The starting design is an antibody Fv, made of heavy (HC) and light (LC) variable domains, set against a DUF1667 domain-containing protein from Thomasclavelia ramosa. Residues are numbered sequentially along each chain, not by an antibody scheme.

Target: MNDMEVIKLTCINCPLGCALEVRYIDEEYVVTGNRCIRGKKYALAEISNPTRILTTTIRVKNSPYMLSVKSNGGIAKDKIFECIQILKEIEVQAPISMNEIIVANILDSGIDIVATKSIGGDELYG

Starting design: VH: QVQLQQPGAELVKPGASVKVSCKASGYNIKVSYIYWVKQRPGQGLEWIGRILPVLDKINYNQKFKGKATLTVDKSSSTAYMQLSSLTSEDSAVYYCAIESLRLRYVLEYWGQGTSVTVSS VL: DIVMTQSQKFMSTSVGDRVSVTCKASQNLGNRVAWYQQKPGQSPKALIYSASNRFSGVPDRFTGSGSGTDFTLTISNVQSEDLAEYFCQQALTLPLTFGAGTKLELK

Predicted starting complex, target first:
Amino acid sequence: MNDMEVIKLTCINCPLGCALEVRYIDEEYVVTGNRCIRGKKYALAEISNPTRILTTTIRVKNSPYMLSVKSNGGIAKDKIFECIQILKEIEVQAPISMNEIIVANILDSGIDIVATKSIGGDELYG
Amino acid sequence: QVQLQQPGAELVKPGASVKVSCKASGYNIKVSYIYWVKQRPGQGLEWIGRILPVLDKINYNQKFKGKATLTVDKSSSTAYMQLSSLTSEDSAVYYCAIESLRLRYVLEYWGQGTSVTVSS
Amino acid sequence: DIVMTQSQKFMSTSVGDRVSVTCKASQNLGNRVAWYQQKPGQSPKALIYSASNRFSGVPDRFTGSGSGTDFTLTISNVQSEDLAEYFCQQALTLPLTFGAGTKLELK
């Protein structure tokens, strides 16, 4: 009888956007509304330890361009702001290759911040 | 040309406190953990603690909780370690060091060390 | 805490020799080991990270190897300026822990 805690989510893993419901029944979490296993896995992860991929930009020394970066895995939602506070203070120097690690193991998360594009030395001011 | 400048020596009395400075140049210390390490003669290296200035996050080795207090003055790019209730066992060389953003837990840049001598 | 053991406190060598400094960890580190050189009267200097990668400016005669629990720093063609103390360090977790050091001496 403990469906008083029906948690409703929208699956973000595919364009279908399934409306998911999570209930705690017989000491197990039961997911409904998913059309694929990915929706079920998403719902179970979200209720236990919500994480997000962080994306942002970082300053490049002597350049009008910013470097796009992302986390290479999920960062706990309650740590995203702190990660951004660190990243906004960072300045990188070109050249930078796509997928290059910019910050390793940010906040001891086990997750790296990596470049999502290359910036060559020829994209600098003078 | 990262440089970490520490005073060379401090002579202090038992029971007193000492505050060791570490001034960084050529590096933005706000975004990296600054580590402190103890080395006694004939003994290895002991990690004391670290501080991340941008978030004011501090981690202490449990052995040094209550002994060491870490602070940073971001405007002067200077980290400090205060040692309290000094005894002869605190006589050692103390280093500050900085890890690289691209590599965690590895101490890439080291200060020259401060020799703290506790004697009456 | 992870214990890092350097079983040899002293090693004697001659210029031109090849020497190996060993380090054993109390648990699996993967490749998360660093090596430091400390010359008399100086602070430690980082040599190797991730078990086998040299920091910029470190001569090619320094090579790191090993994984898991057994790690080695090898110095080929030893030079007089290599006479120093060498420390391994686990770079896996806090508290950071170091080996007790191995001092390389002239015969």

The HC loops form the interface. CDR-H1 meets target Glu89 and Ile90, while CDR-H2 covers the helix bearing Glu82, Gln85 and Ile86 and reaches Leu107 and Asp108. CDR-H3 follows the target from Glu100 to Asp108.

All structures and binding effects here are computed, and none has been tested experimentally. Each design is compared with the template, the best design so far.

## Design 1

Q: Is HC L55D with HC L103F an upgrade?

A: No, it is predicted to be a large downgrade. HC Leu55 rests against target Glu82, Gln85, Ile86 and Leu107, while HC Leu103 only grazes Ala104. The variant cannot be placed reliably, so its contacts are unknown. Aspartate plausibly suits neither the hydrophobic patch nor nearby Glu82, but the two changes cannot be separated.

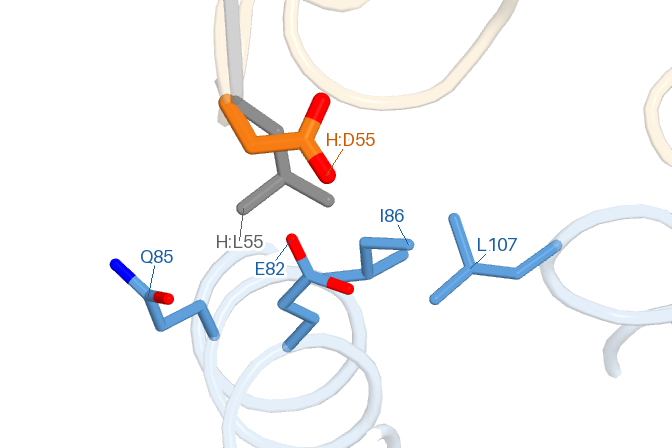
HC L55D, overlaid on the template's pose near target Glu82, Gln85, Ile86 and Leu107, with the old side chain gray, the new one orange and target residues blue. Here and below, any dashes link polar atoms that lie close in one sampled model; the text counts only contacts that most of the models share.

## Design 2

Q: Would HC R104F likely compromise the binder's hold?

A: Unlikely; the predicted hold tightens. Phenylalanine gives up arginine's hydrogen bond to the backbone of target Ala104 but still lies against Ala104 and Asn105, and HC Tyr105 gains packing on target Asp108. An uncharged side chain may be cheaper to bury here. This becomes the template.

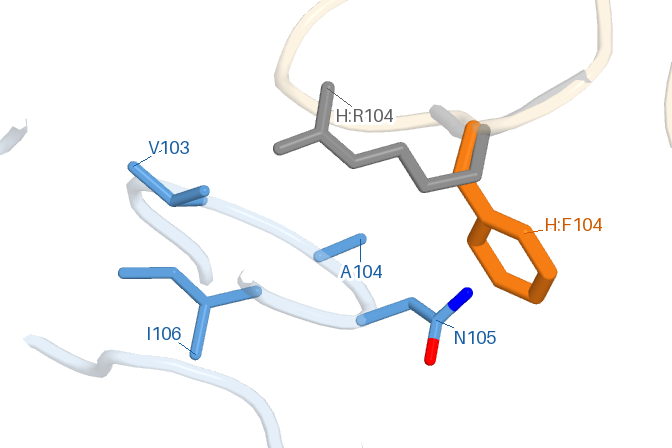
HC R104F beside target Val103, Ala104, Asn105 and Ile106.

## Design 3

Q: Is the effect of HC F104P with LC L94Y positive, negative, or null?

A: Positive for predicted affinity. Proline keeps phenylalanine's contacts with target Ala104 and Asn105, and LC Tyr94, like the leucine, only brushes target Asp108. HC Tyr105 loses its packing there. Proline might stiffen CDR-H3 usefully, but neither change can be credited alone. Both enter the template.

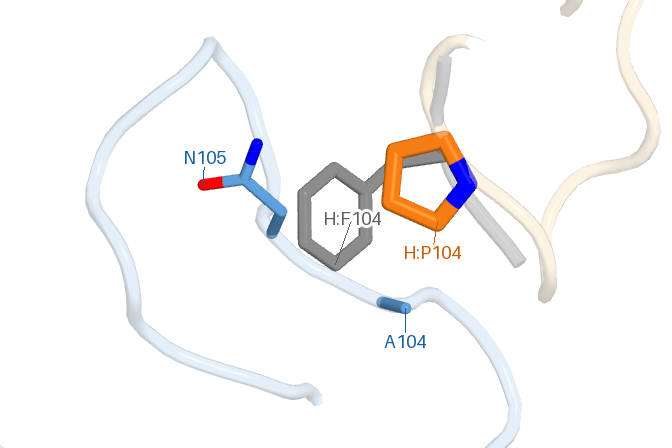
HC F104P beside target Ala104 and Asn105.

## Design 4

Q: How does LC N53S alter binding?

A: It leaves predicted binding about as is. Neither small polar residue makes lasting contact with the target from this CDR-L2 position. HC Leu101 picks up target Val103, with no evident benefit, and the template stays.

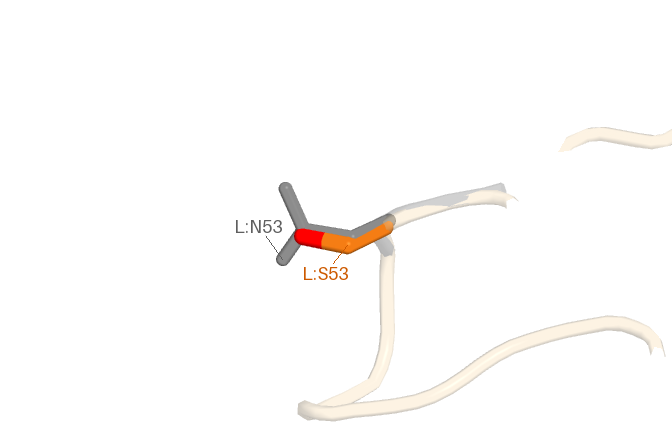
HC-partnered light-chain change N53S, with no target residue close enough to draw.

## Design 5

Q: Does the LC P95L variant bind more strongly or more weakly?

A: More strongly, by prediction. Neither residue at this CDR-L3 position steadily touches the target, but CDR-H3 adjusts. HC Leu101 trades target Ile90 for Val103, HC Arg102 packs against Ile102, and HC Tyr105 regains its packing on Asp108. Replacing the rigid proline may let the neighboring loop settle better. The change joins the template.

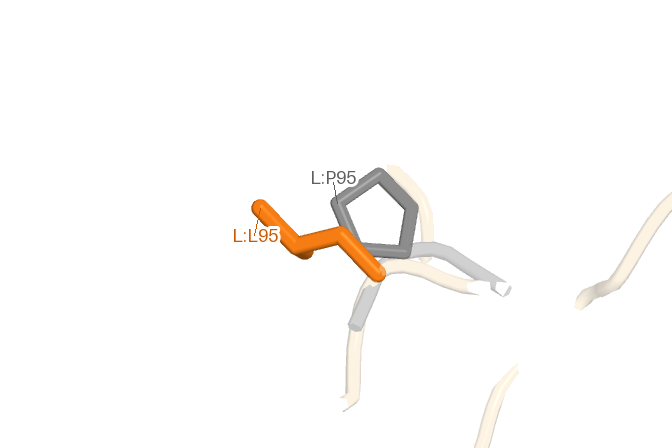
LC P95L, with no target residue within drawing range.

## Design 6

Q: Is HC L52F an upgrade?

A: No, a large predicted downgrade. In CDR-H2, leucine lightly touches target Ile86 and Leu107, whereas phenylalanine presses on Ile86. Meanwhile HC Lys57 loses its Glu82 salt bridge and Leu107 contact, and HC Arg102 comes off Ile102. The ring seems to win its contact by displacing other residues.

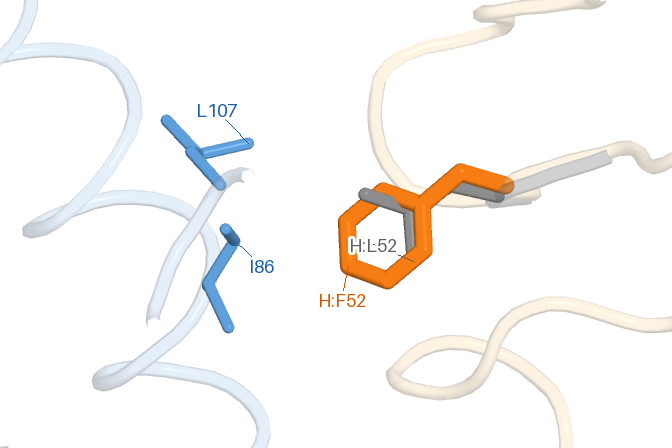
HC L52F near target Ile86 and Leu107.

## Design 7

Q: Would HC V54G likely compromise the hold?

A: Unlikely; the modeled hold stays about the same. Valine's packing on target Ile86 fades to a graze, and HC Lys57 leaves Leu107. At target Glu89, HC Lys30 swaps its salt bridge for packing and HC Asn28 adds a hydrogen bond, while HC Leu101 recovers Ile90. Gains and losses apparently balance, and the template keeps valine.

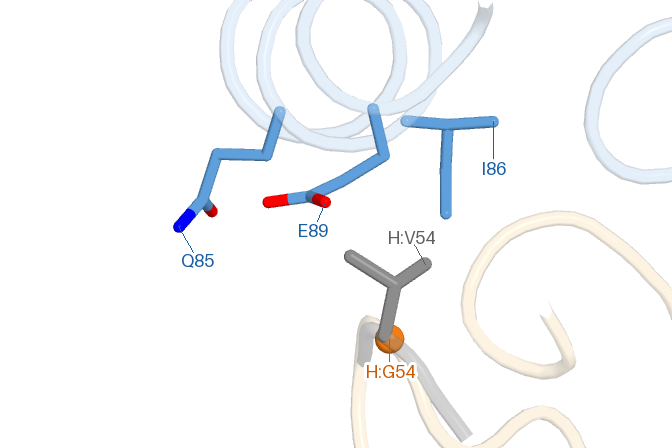
HC V54G near target Gln85, Ile86 and Glu89.

## Design 8

Q: Is the effect of HC E99Q positive, negative, or null?

A: Essentially null for predicted affinity. Neither residue engages the target from this CDR-H3 position, which may be why the charge matters little. HC Leu101 gains target Ile90, and HC Pro104 loses Ala104. The template is unchanged.

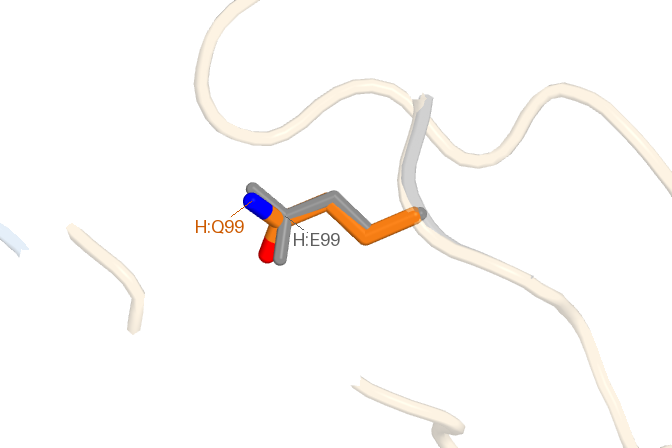
HC E99Q, with no target residue near enough to show.

## Design 9

Q: What does HC L103I do to binding?

A: Predicted binding hardly moves. Both isomers merely skim target Ala104, so shifting the side chain's branch point probably disturbs little. The template retains leucine.

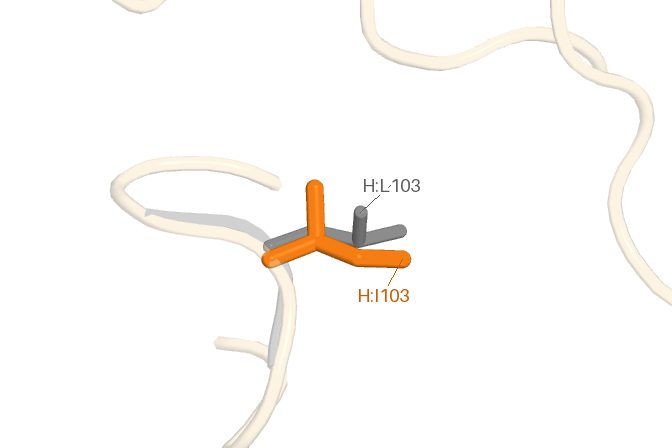
HC L103I, with no target residue close enough to draw.

## Design 10

Q: With HC L55R and HC R102Y, is binding stronger or weaker?

A: Much weaker, by prediction. HC Arg55 forms a salt bridge with target Glu82 and a hydrogen bond with Gln85, but abandons leucine's contacts with Ile86 and Leu107. HC Lys57 loses both Glu82 and Leu107. HC Tyr102 stays on target Ile102 but lacks arginine's salt bridge to Glu100 and hydrogen bond to the Ile101 backbone.

The new bridge seems only to replace an existing one, and HC Val31 and Val54 reaching the helix at Ile86 and Gln85 does not compensate. Either change could be responsible.

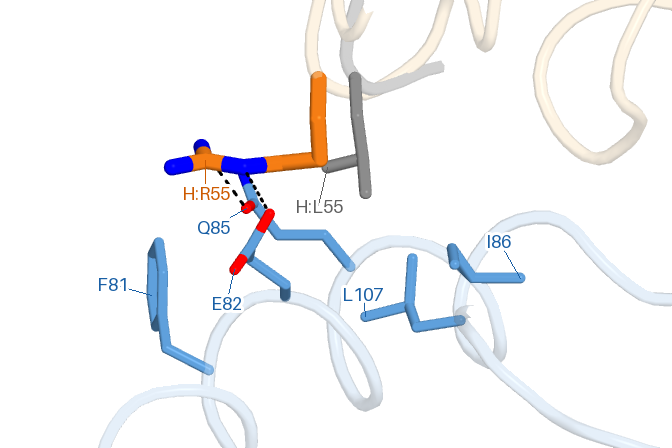
HC L55R among target Phe81, Glu82, Gln85, Ile86 and Leu107.

## Design 11

Q: Is HC R50E an upgrade?

A: No, the prediction is a steep downgrade. HC Arg50 in CDR-H2 forms a salt bridge with target Asp108, and glutamate puts a second negative charge there instead. With no other contact changing, attraction turned to repulsion is the likely cause.

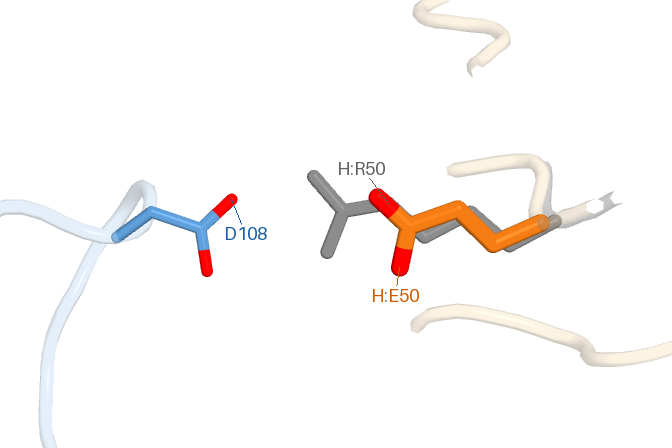
HC R50E beside target Asp108.

## Design 12

Q: Would HC Y105H likely compromise the hold?

A: Yes, the predicted hold loosens greatly. Histidine preserves tyrosine's hydrogen bonds to target Asn105 and Asp108 but not its packing on Asp108. The larger ring probably fills this site better. Still, design 3 improves in the models despite losing that packing, so the contacts explain the drop only partly.

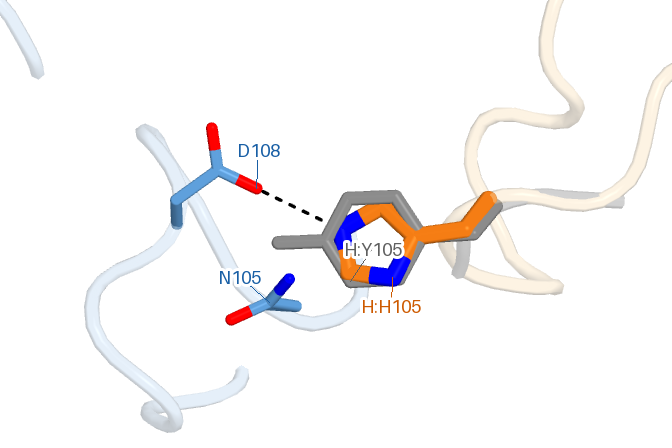
HC Y105H beside target Asn105 and Asp108.

## Design 13

Q: Is the effect of HC L55Y positive, negative, or null?

A: Strongly negative for predicted affinity. Tyrosine still covers target Glu82, Gln85 and Ile86 and adds a hydrogen bond to the Glu82 backbone, but misses Leu107. HC Lys57 also leaves Leu107, and HC Tyr105 stops packing on Asp108, though HC Val31 gains Ile86 and HC Leu101 gains Ile90. Leucine's compact, nonpolar shape appears to span helix and loop in a way the tested replacements do not.

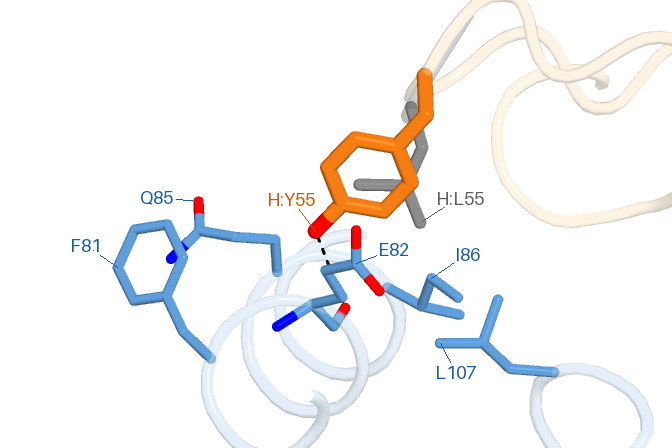
HC L55Y among target Phe81, Glu82, Gln85, Ile86 and Leu107.

## Design 14

Q: How do HC V54M and HC L101F together alter binding?

A: They erode predicted binding. Methionine extends valine's contact with target Ile86 to Gln85 and Glu89. Phenylalanine adds target Ile90 while keeping Val103 and the backbone hydrogen bond to Ala104. HC Val31 gains Ile86, but HC Lys57 loses Leu107 and HC Arg102 loses Ile102. The added bulk may unseat these neighbors, though neither change is tested alone.

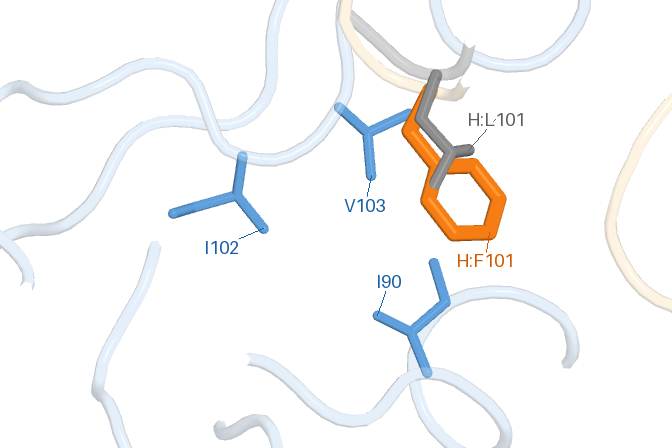
HC L101F near target Ile90, Ile102 and Val103.

## Design 15

Q: Is the HC L52A variant's binding stronger or weaker?

A: Far weaker, as modeled. Leucine's light touch on target Ile86 and Leu107 disappears. HC Leu55 also loses Gln85 and Ile86, and HC Lys57 loses its bridge to Glu82. This suggests that HC Leu52 supports the loop around it, a job alanine is too small for.

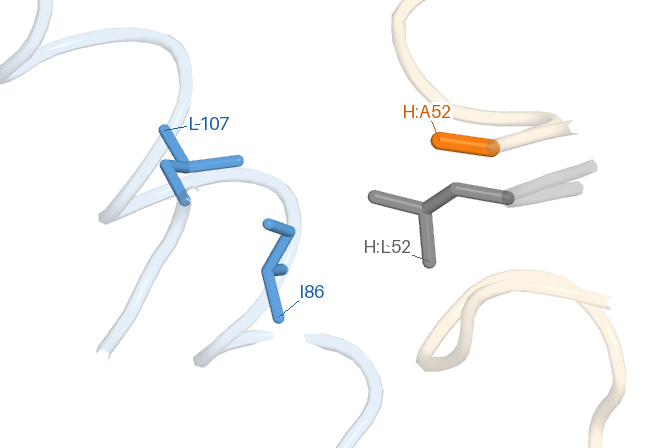
HC L52A near target Ile86 and Leu107.

## Design 16

Q: Is HC L52W an upgrade?

A: No, it is computed to be a large downgrade. Tryptophan packs against target Ile86 and Leu107, which leucine only brushes, but HC Val54 loses Ile86 and HC Leu55 loses Gln85 and Leu107. Larger and smaller residues both disturb the neighbors, so leucine's size probably matters for seating CDR-H2.

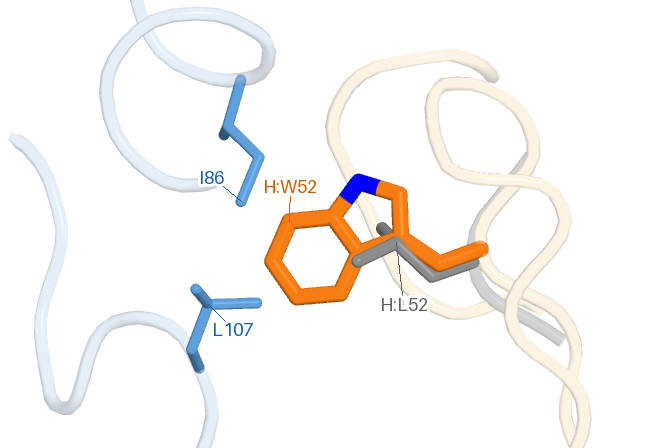
HC L52W near target Ile86 and Leu107.

## The resulting design

The best overall is design 5, which differs from the start by HC R104P, LC L94Y and LC P95L. It is predicted to bind far better than the starting design, with a confidently modeled interface.

Final design: VH: QVQLQQPGAELVKPGASVKVSCKASGYNIKVSYIYWVKQRPGQGLEWIGRILPVLDKINYNQKFKGKATLTVDKSSSTAYMQLSSLTSEDSAVYYCAIESLRLPYVLEYWGQGTSVTVSS VL: DIVMTQSQKFMSTSVGDRVSVTCKASQNLGNRVAWYQQKPGQSPKALIYSASNRFSGVPDRFTGSGSGTDFTLTISNVQSEDLAEYFCQQALTYLLTFGAGTKLELK

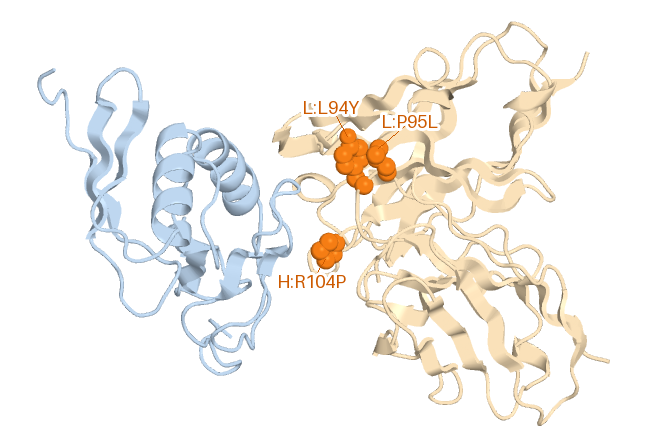
The final complex, with the target pale blue, the binder pale orange and the side chains that differ from the start as orange spheres.

## What this target wants

At target Ile86 and Leu107, the predictions favor medium-sized aliphatic side chains, with HC Leu55 spanning the patch and HC Leu52 in support. Around target Asp108, they favor the positive charge of HC Arg50 and the hydrogen-bonding ring of HC Tyr105. The best model also pairs HC Lys57 with target Glu82, HC Arg102 with Glu100 and HC Lys30 with Glu89, although that last bridge appears dispensable.

Along target Val103 to Asn105, the models keep HC Leu101's packing and backbone hydrogen bond and prefer an uncharged residue at HC 104. Leucine at LC 95 helps, apparently indirectly. LC 53 and HC 54, 99 and 103 each tolerate the single change tried.

The predictions argue against resizing HC Leu52, putting charged or aromatic residues at HC 55, shrinking HC Tyr105 to histidine, and facing target Asp108 with an acid. Above all, they disfavor winning a new contact by unseating the residues around it.